The target was a bacterial PPM-type phosphatase domain-containing protein, possibly just one domain of it. Its site combined a largely hydrophobic helical surface with neighbouring strands and acidic loops.

Target sequence: MNTCSLPDFMEIIKPWLSSDYIQKASLDEEGRLILLFTDGIQNVYHIEDCAEAQLKGVLDDFKKRGIQVKG

Starting nanobody (VHH), the first baseline: EVQLVESGGGLVQPGGSLRLSCAASGRSSSTYNLAWFRQAPGQEREFVAGISSGGSITLYADSVRGRFTNSRDNSKNTLYLQMNSLRAEDTAVYYCAAVPPDMFPMMSRPEYQDYWGQGTLVTVSS

Predicted complex (target, then binder):
């Protein structure tokens, strides 16, 4: 069974995935997903047990949606 | 509807630890995302930590990252906040709050919370 919580995260955040709400997304060195919202608030999410490649795949999806991506 | 009741506040020395609890009850309360906020005198309510309804996704304010851990026990419908390495600036009334499942990214914003608890006071005295 998949132990990575990324599918749970993506379902939760899906209604908000656009440049209207999210200005920038990136990963930190600890593998935490950092979202900067257009109102200036920054959320640093810990998503359990995900491989780096899975997390970077999410950043690619964000990029396709027009969200600025670092890394 | 959803009711949130905090407990565990008290007086603690700098460097000490304290564990807060938030008991959630009411219809559909288990589907809500839960968060901790705090408010010091003369300040606005400040986001501290959040956790998804399933417990697998967590979020912390930078000021508490590495020192505080939130968790939830869905069998008891209870949110916990373990506070370690406490500092004077952590002195505040701590509130439990709930936001609907589809508003998870906004749990860090006080205006999106559907429900609030009454608060529990934490004092860190130097």
């Amino acid at each position: 069974m998949n132990t990575c919580s990324l599918p749970d995260f993506m379902e939760i955040i899906k209604p908000w995935l656009s440049s209207d709400y999210i200005q920038k997304a990136s990963l930190d060195e600890e593998g935490r997903l950092i979202l900067l919202f257009t109102d200036g608030i920054q959320n640093v999410y810990h998503i359990e047990d995900c491989a780096e490649a899975q997390l970077k795949g999410v950043l690619d999806d964000f990029k396709k949606r027009g969200i600025q991506v670092k890394g | 509807e959803v009711q949130l009741v905090e407990s565990g506040g008290g007086l603690v020395q700098p460097g000490g630890s304290l564990r807060l609890s938030c008991a959630a009850s009411g219809r559909s309360s288990s589907t809500y995302n839960l968060a901790w906020f705090r408010q010091a005198p003369g300040q606005e309510r400040e986001f501290v930590a959040g956790i998804s309804s399933g417990g697998s996704i967590t979020l912390y304010a930078d000021s508490v990252r590495g020192r505080f851990t939130n968790s939830r026990d869905n069998s008891k419908n209870t949110l916990y906040l373990q506070m370690n390495s406490l500092r004077a600036e952590d002195t505040a009334v701590y509130y439990c709050a709930a936001v609907p499942p589809d508003m998870f990214p906004m749990m860090s914003r006080p205006e999106y919370q559907d429900y609030w608890g009454q608060g529990t006071l934490v004092t860190v005295s130097s």

Numbering is sequential along each chain rather than by an antibody scheme. All structures and binding effects here were predicted, and none was measured experimentally. Substitutions refer to the binder, and the residues they contacted belong to the target.

## Round 1

S56Y, D102T and F104Y were combined. In CDR2, S56 grazed S5, D8, H46 and E48; in CDR3, D102 made a backbone hydrogen bond to W16, and F104 lay against F9, I12 and Y45. With these included, the binder was predicted to underperform the baseline. It could not be placed reliably, perhaps because a new hydroxyl at 104 suited its hydrophobic neighbours poorly.

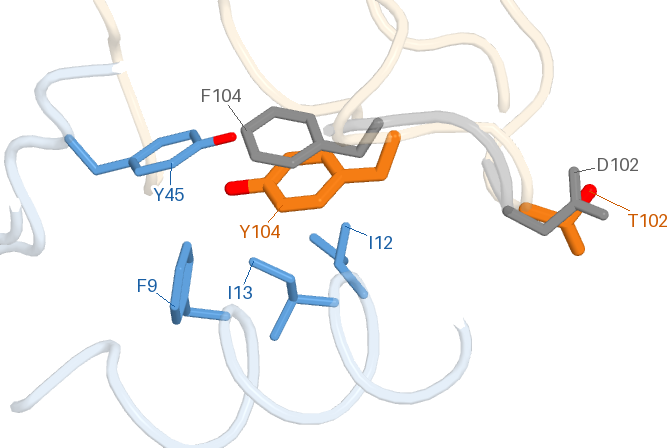
F104Y and D102T overlaid on the earlier pose near F9, I12, I13 and Y45 (old side chains gray, new orange, target blue). These views use one predicted model apiece and draw its polar contacts as dashes; the description keeps to bonds found in a majority of the models.

## Round 2

S56G and T58K altered CDR2, where T58 shared a backbone hydrogen bond with H46, while M107I replaced a CDR3 residue without steady contacts. In short, predicted binding was about the same. G56 gained a backbone bond to E48, K58 added a salt bridge to it, and binder Y60 met H46. These gains brought no net benefit, and the baseline stayed.

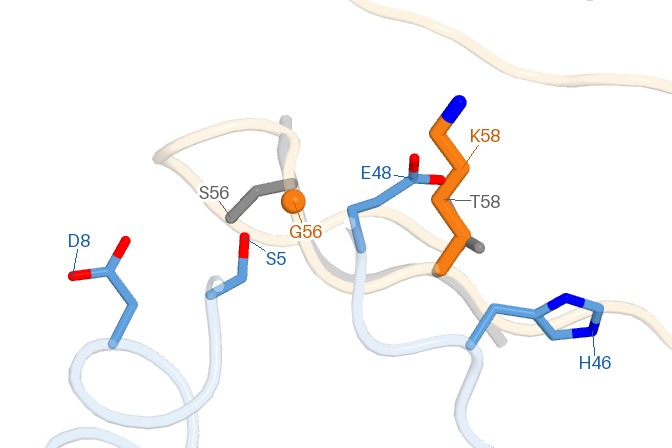
T58K and S56G with S5, D8, H46 and E48.

## Round 3

D102F, P105W and M106F put three aromatics into CDR3. P105 had contacted I13, W16 and F37 and bonded to N43 through its backbone; M106 had contacted W16 and F37. When these were applied, predicted binding went down. No dependable pose emerged, suggesting too much bulk for this hydrophobic patch.

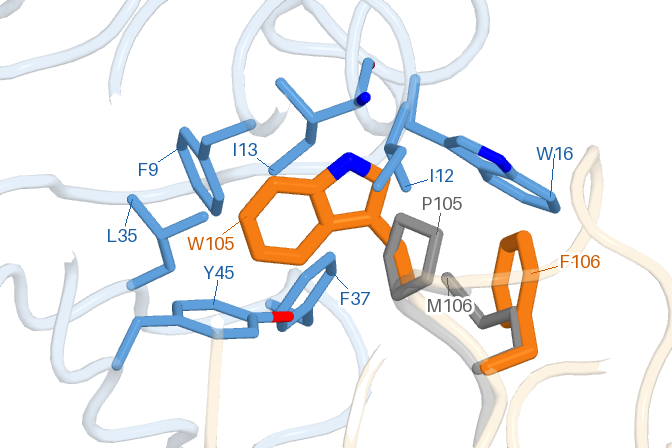
P105W and M106F overlaid on the earlier pose near I13, W16 and F37.

## Round 4

F104T was joined by S108H and R109K. S108 had hydrogen-bonded to N43, and R109 had paired with D39 while resting on I41. This variant was expected to bind less well than the baseline. Its placement was uncertain; lysine preserved the charge, but threonine may have offered too little hydrophobic surface.

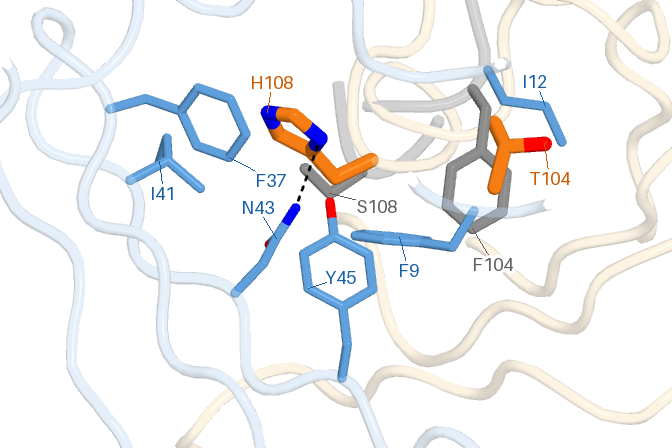
S108H and F104T with F9, I12, I41, N43 and Y45.

## Round 5

F104L alone replaced the ring lying against F9, I12 and Y45. The prediction was essentially no change. L104 held no steady contact, so the ring appeared dispensable, though the contacts did not explain why. The substitution was not kept.

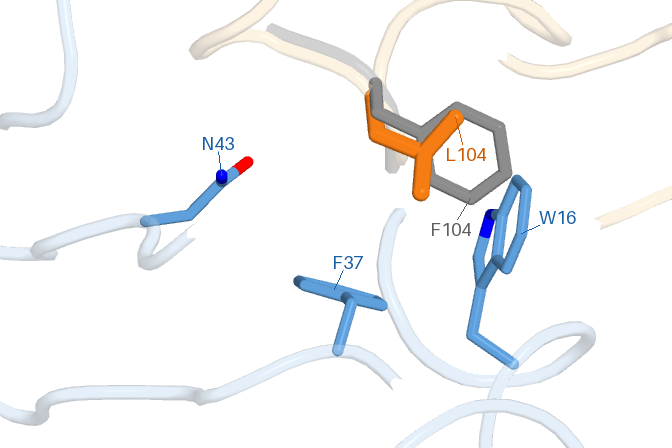
F104L with W16, F37 and N43, the old binder overlaid on the new pose.

## Round 6

S56G and T58K returned, now with M106L at the position touching W16 and F37. Modelled binding went up, and all three entered the baseline. G56 and K58 again engaged E48, and K58 kept the backbone bond to H46. L106 touched only W16, which binder M103 no longer contacted. Comparison with round 2 suggested that M106L helped, or that M107I had masked a benefit there.

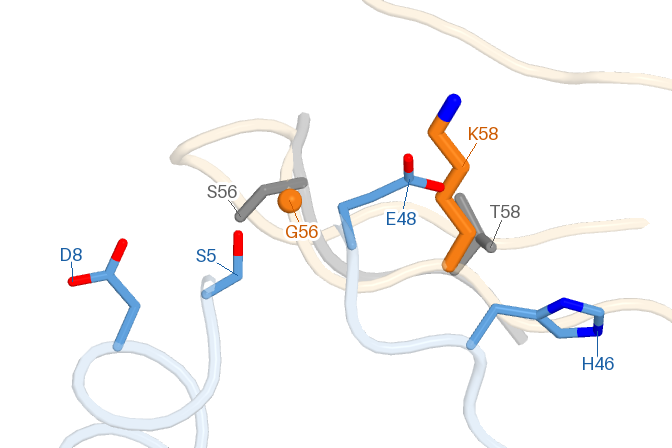
T58K and S56G beside S5, D8, H46 and E48.

## Round 7

S52T, L106Y and R109N changed residues that respectively brushed I12, rested on W16 and paired with D39. With them, the binder was predicted to fall far below the baseline. No reliable complex was obtained. Asparagine could not preserve the salt bridge, and tyrosine may have crowded W16.

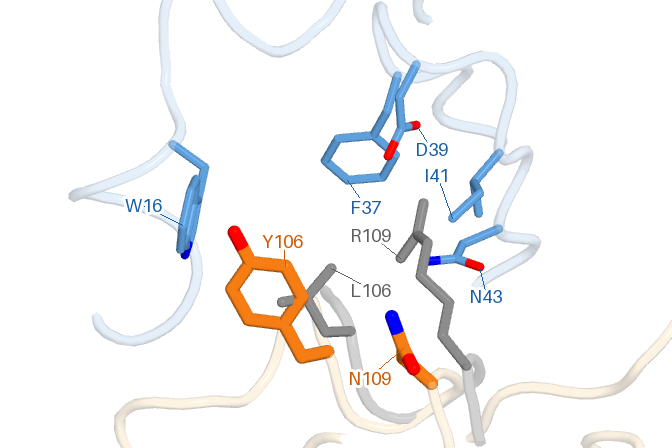
L106Y and R109N with W16, F37, D39 and I41.

## Round 8

I57W, L59S and R109I were combined. In CDR2, I57 had contacted D8, F9 and Y45, and L59 had contacted N43 and Y45; R109 had paired with D39. The result was much weaker predicted binding. The pose was unresolved, plausibly through excess bulk at 57, lost hydrophobic surface at 59 or lost charge at 109.

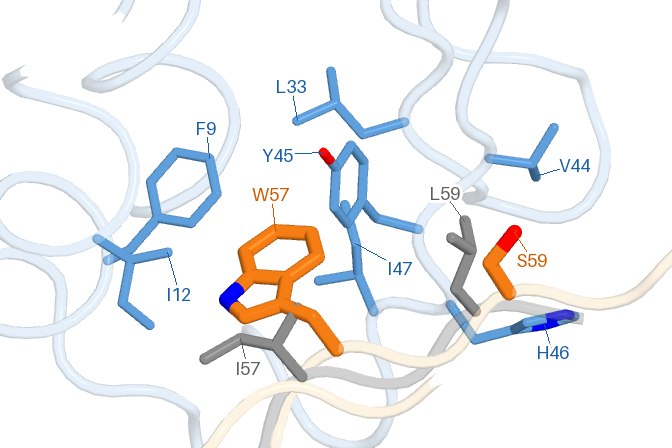
I57W and L59S with F9, I12, V44 and Y45.

## Round 9

G55V, G56H and L59Y enlarged three CDR2 residues. G55 had skimmed E48, G56 had bonded to its backbone, and L59 had lain against N43 and Y45. Predicted binding dropped sharply, leaving no trustworthy pose. The loop may have needed glycine's flexibility at 55, or lacked room for a ring at 59.

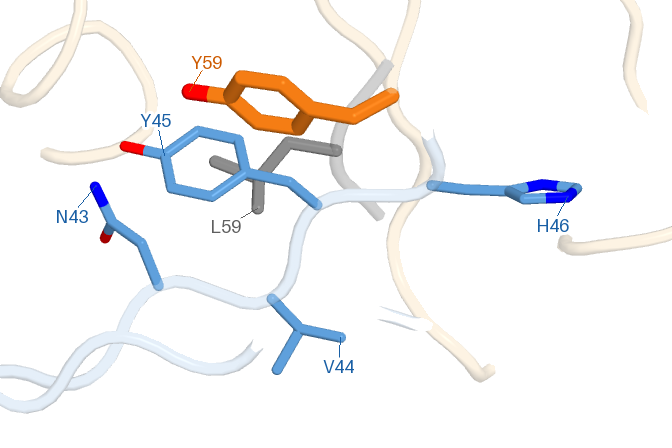
L59Y with N43, V44, Y45 and H46.

## Round 10

I57V shortened the side chain touching D8, F9 and Y45. With valine, the binder was expected to track the baseline closely. V57 kept F9 and Y45 and exchanged D8 for I47, suggesting that a smaller β-branched residue sufficed. Isoleucine was retained.

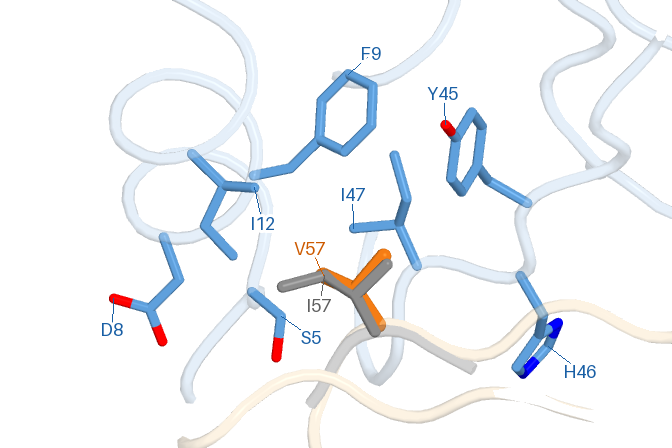
I57V with D8, F9, Y45 and I47.

## Round 11

G56H, L59I and L106V altered positions contacting E48, the N43 and Y45 pair, and W16, respectively. In brief, binding was predicted to weaken. All three kept their partners, H56 added a hydrogen bond to E48, and binder M103 and P105 gained contacts. However, I57 lost Y45 and F104 lost F9, so a poorer hydrophobic fit may have outweighed the additions.

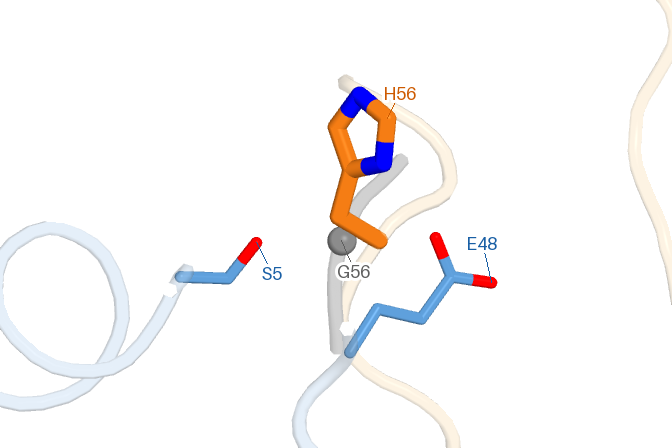
G56H with S5 and E48.

## Round 12

S52R, D102G and P105Y replaced a marginal neighbour of I12, a backbone partner of W16 and the proline against W16 and F37. Computed binding fell steeply, and no convincing pose was found. As in round 3, an aromatic at 105 may not have fitted, although 102 changed both times too.

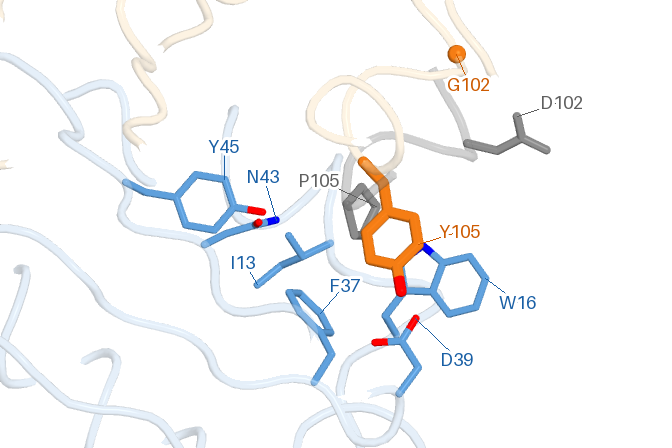
P105Y and D102G with I13, W16, F37 and N43.

## Round 13

S52H, G56N and S108E changed residues that had grazed I12, bonded to E48 and bonded to N43. The variant was predicted to trail the baseline by a wide margin. Its position was undetermined. Histidine may have been too large at 52, or glutamate unwelcome near acidic D39.

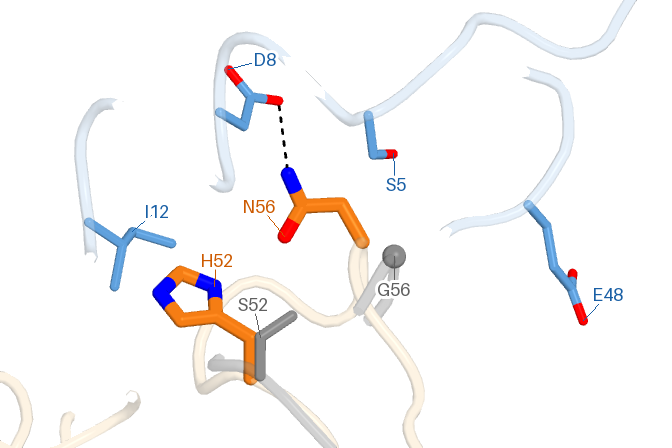
G56N and S52H with S5, D8, I12 and E48.

## Round 14

I57L exchanged the residue against D8, F9 and Y45 for its isomer. Predicted binding was far weaker, with no credible pose. Since valine had been tolerated, this position apparently depended on β-branched shape as well as hydrophobicity.

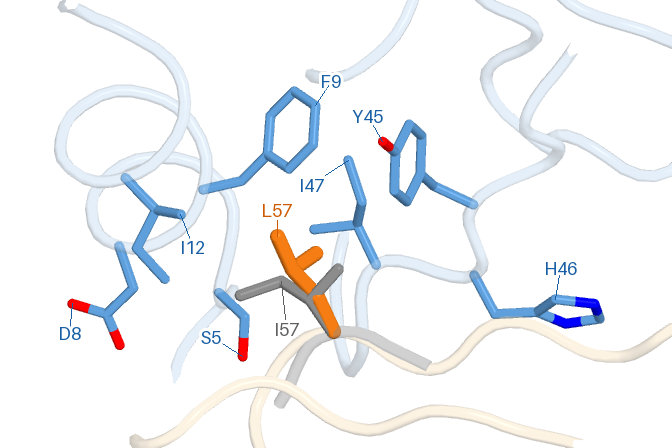
I57L overlaid on the earlier pose near D8, F9, Y45 and I47.

## Round 15

G54R and M107I changed CDR2 and CDR3 residues without steady contacts, while F104L replaced the ring then touching F9, I12, I13 and Y45. Predicted binding rose, and all three were carried forward. R54 formed a salt bridge with D8, L104 kept I12 and Y45, and I107 remained unengaged. The new charge pair was a plausible cause, but was never tested alone.

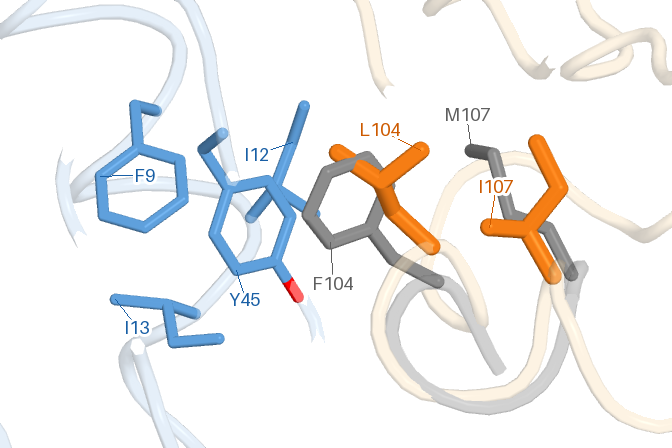
F104L and M107I with F9, I12, I13 and Y45.

## Round 16

L34M, at a non-contacting CDR1 position, accompanied K58E and P105F. K58 had paired with E48, and P105 had nestled against I13, W16 and F37. With these, the binder was expected to underperform the baseline badly. It lacked a reliable pose. Glutamate would probably repel E48, and another aromatic had displaced the compact proline.

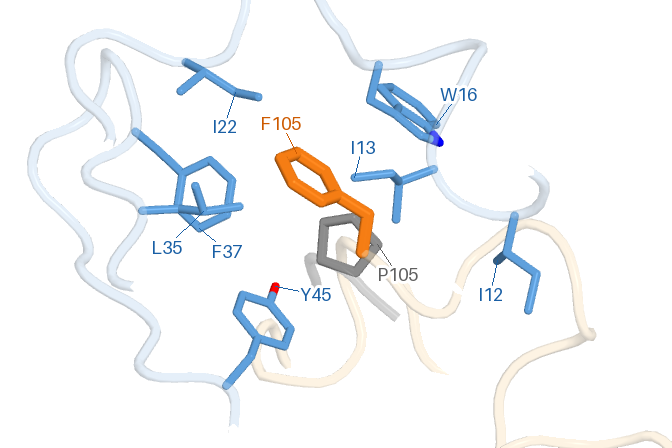
P105F with I13, W16, F37 and Y45.

## Round 17

P101N replaced a CDR3 proline that only brushed I12. The outcome was better predicted binding, and the substitution joined the baseline. N101 touched I12 just as lightly, so contacts did not explain the gain; freeing the backbone may have helped the loop settle.

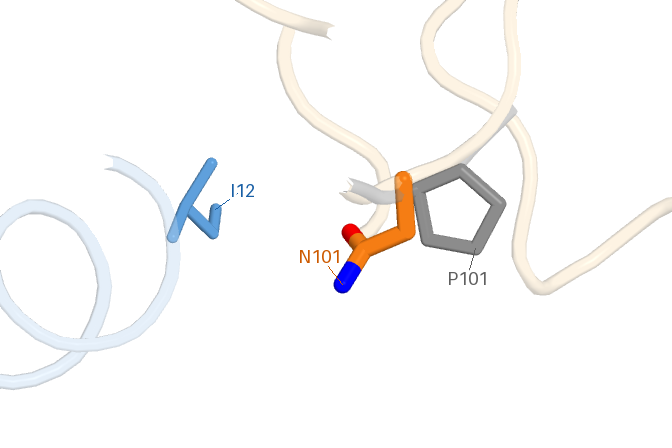
P101N with I12.

## Round 18

I57F, K58Y and L59V rewrote a CDR2 stretch in which I57 contacted D8, F9, Y45 and I47, K58 engaged H46 and E48, and L59 contacted N43 and Y45. Modelled binding went down markedly, without a dependable pose. Losing β-branching at 57 or the charge at 58 could have been responsible.

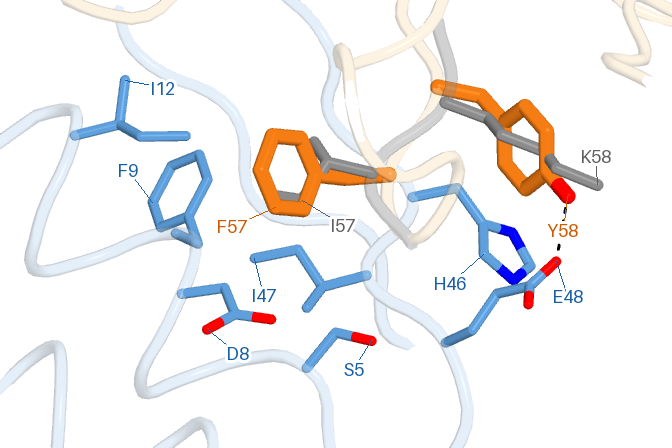
I57F and K58Y with D8, F9, H46, I47 and E48.

## Round 19

S28T and N33A changed CDR1 residues without steady contacts, and S108P removed the hydroxyl bonded to N43. This binder was predicted to outbind the baseline, and replaced it. T28 and A33 remained unengaged, P108 only skimmed N43, and D102 lost its bond to W16. Contacts offered no explanation, though proline might have stiffened CDR3 usefully.

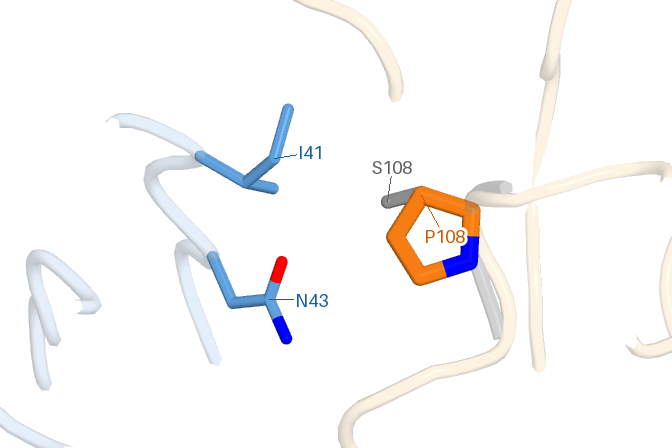
S108P with I41 and N43.

## Design and site preferences

The round 19 design was the best overall, with a confidently modelled interface and far better predicted binding than the start. It carried S28T, N33A, G54R, S56G, T58K, P101N, F104L, M106L, M107I and S108P.

Final sequence: EVQLVESGGGLVQPGGSLRLSCAASGRTSSTYALAWFRQAPGQEREFVAGISSRGGIKLYADSVRGRFTNSRDNSKNTLYLQMNSLRAEDTAVYYCAAVPNDMLPLIPRPEYQDYWGQGTLVTVSS

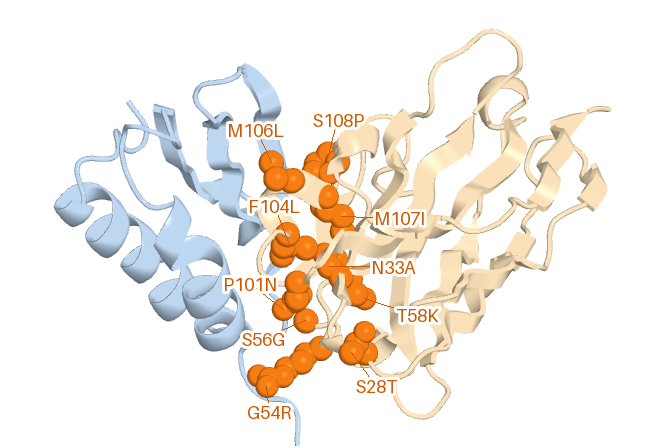
The final complex, with the target pale blue, the binder pale orange and side chains differing from the start as orange spheres.

In CDR2, the predictions favored backbone pairing of binder positions 56 and 58 with target E48 and H46, using glycine at 56 and lysine at 58. Position 57 needed isoleucine or valine against F9 and Y45, and leucine suited 59. In CDR3, they favored compact P105 against I13, W16 and F37, with M103 and L106 on W16 and leucine sufficient at 104. Asparagine was preferred to proline at 101.

Positive charges complemented the target's acidic rim: binder K58 met E48, framework R65 met E30 despite lying near target R32, and R109 met D39. The bridge from R54 to D8 was less certain, being absent from the final contacts.

The clearest thing to avoid was leucine at 57. Aromatics at 57, 105 or 106, larger residues at 52 and loss of charge at 58 or 109 also accompanied weaker predicted binding, although only in combination with other substitutions.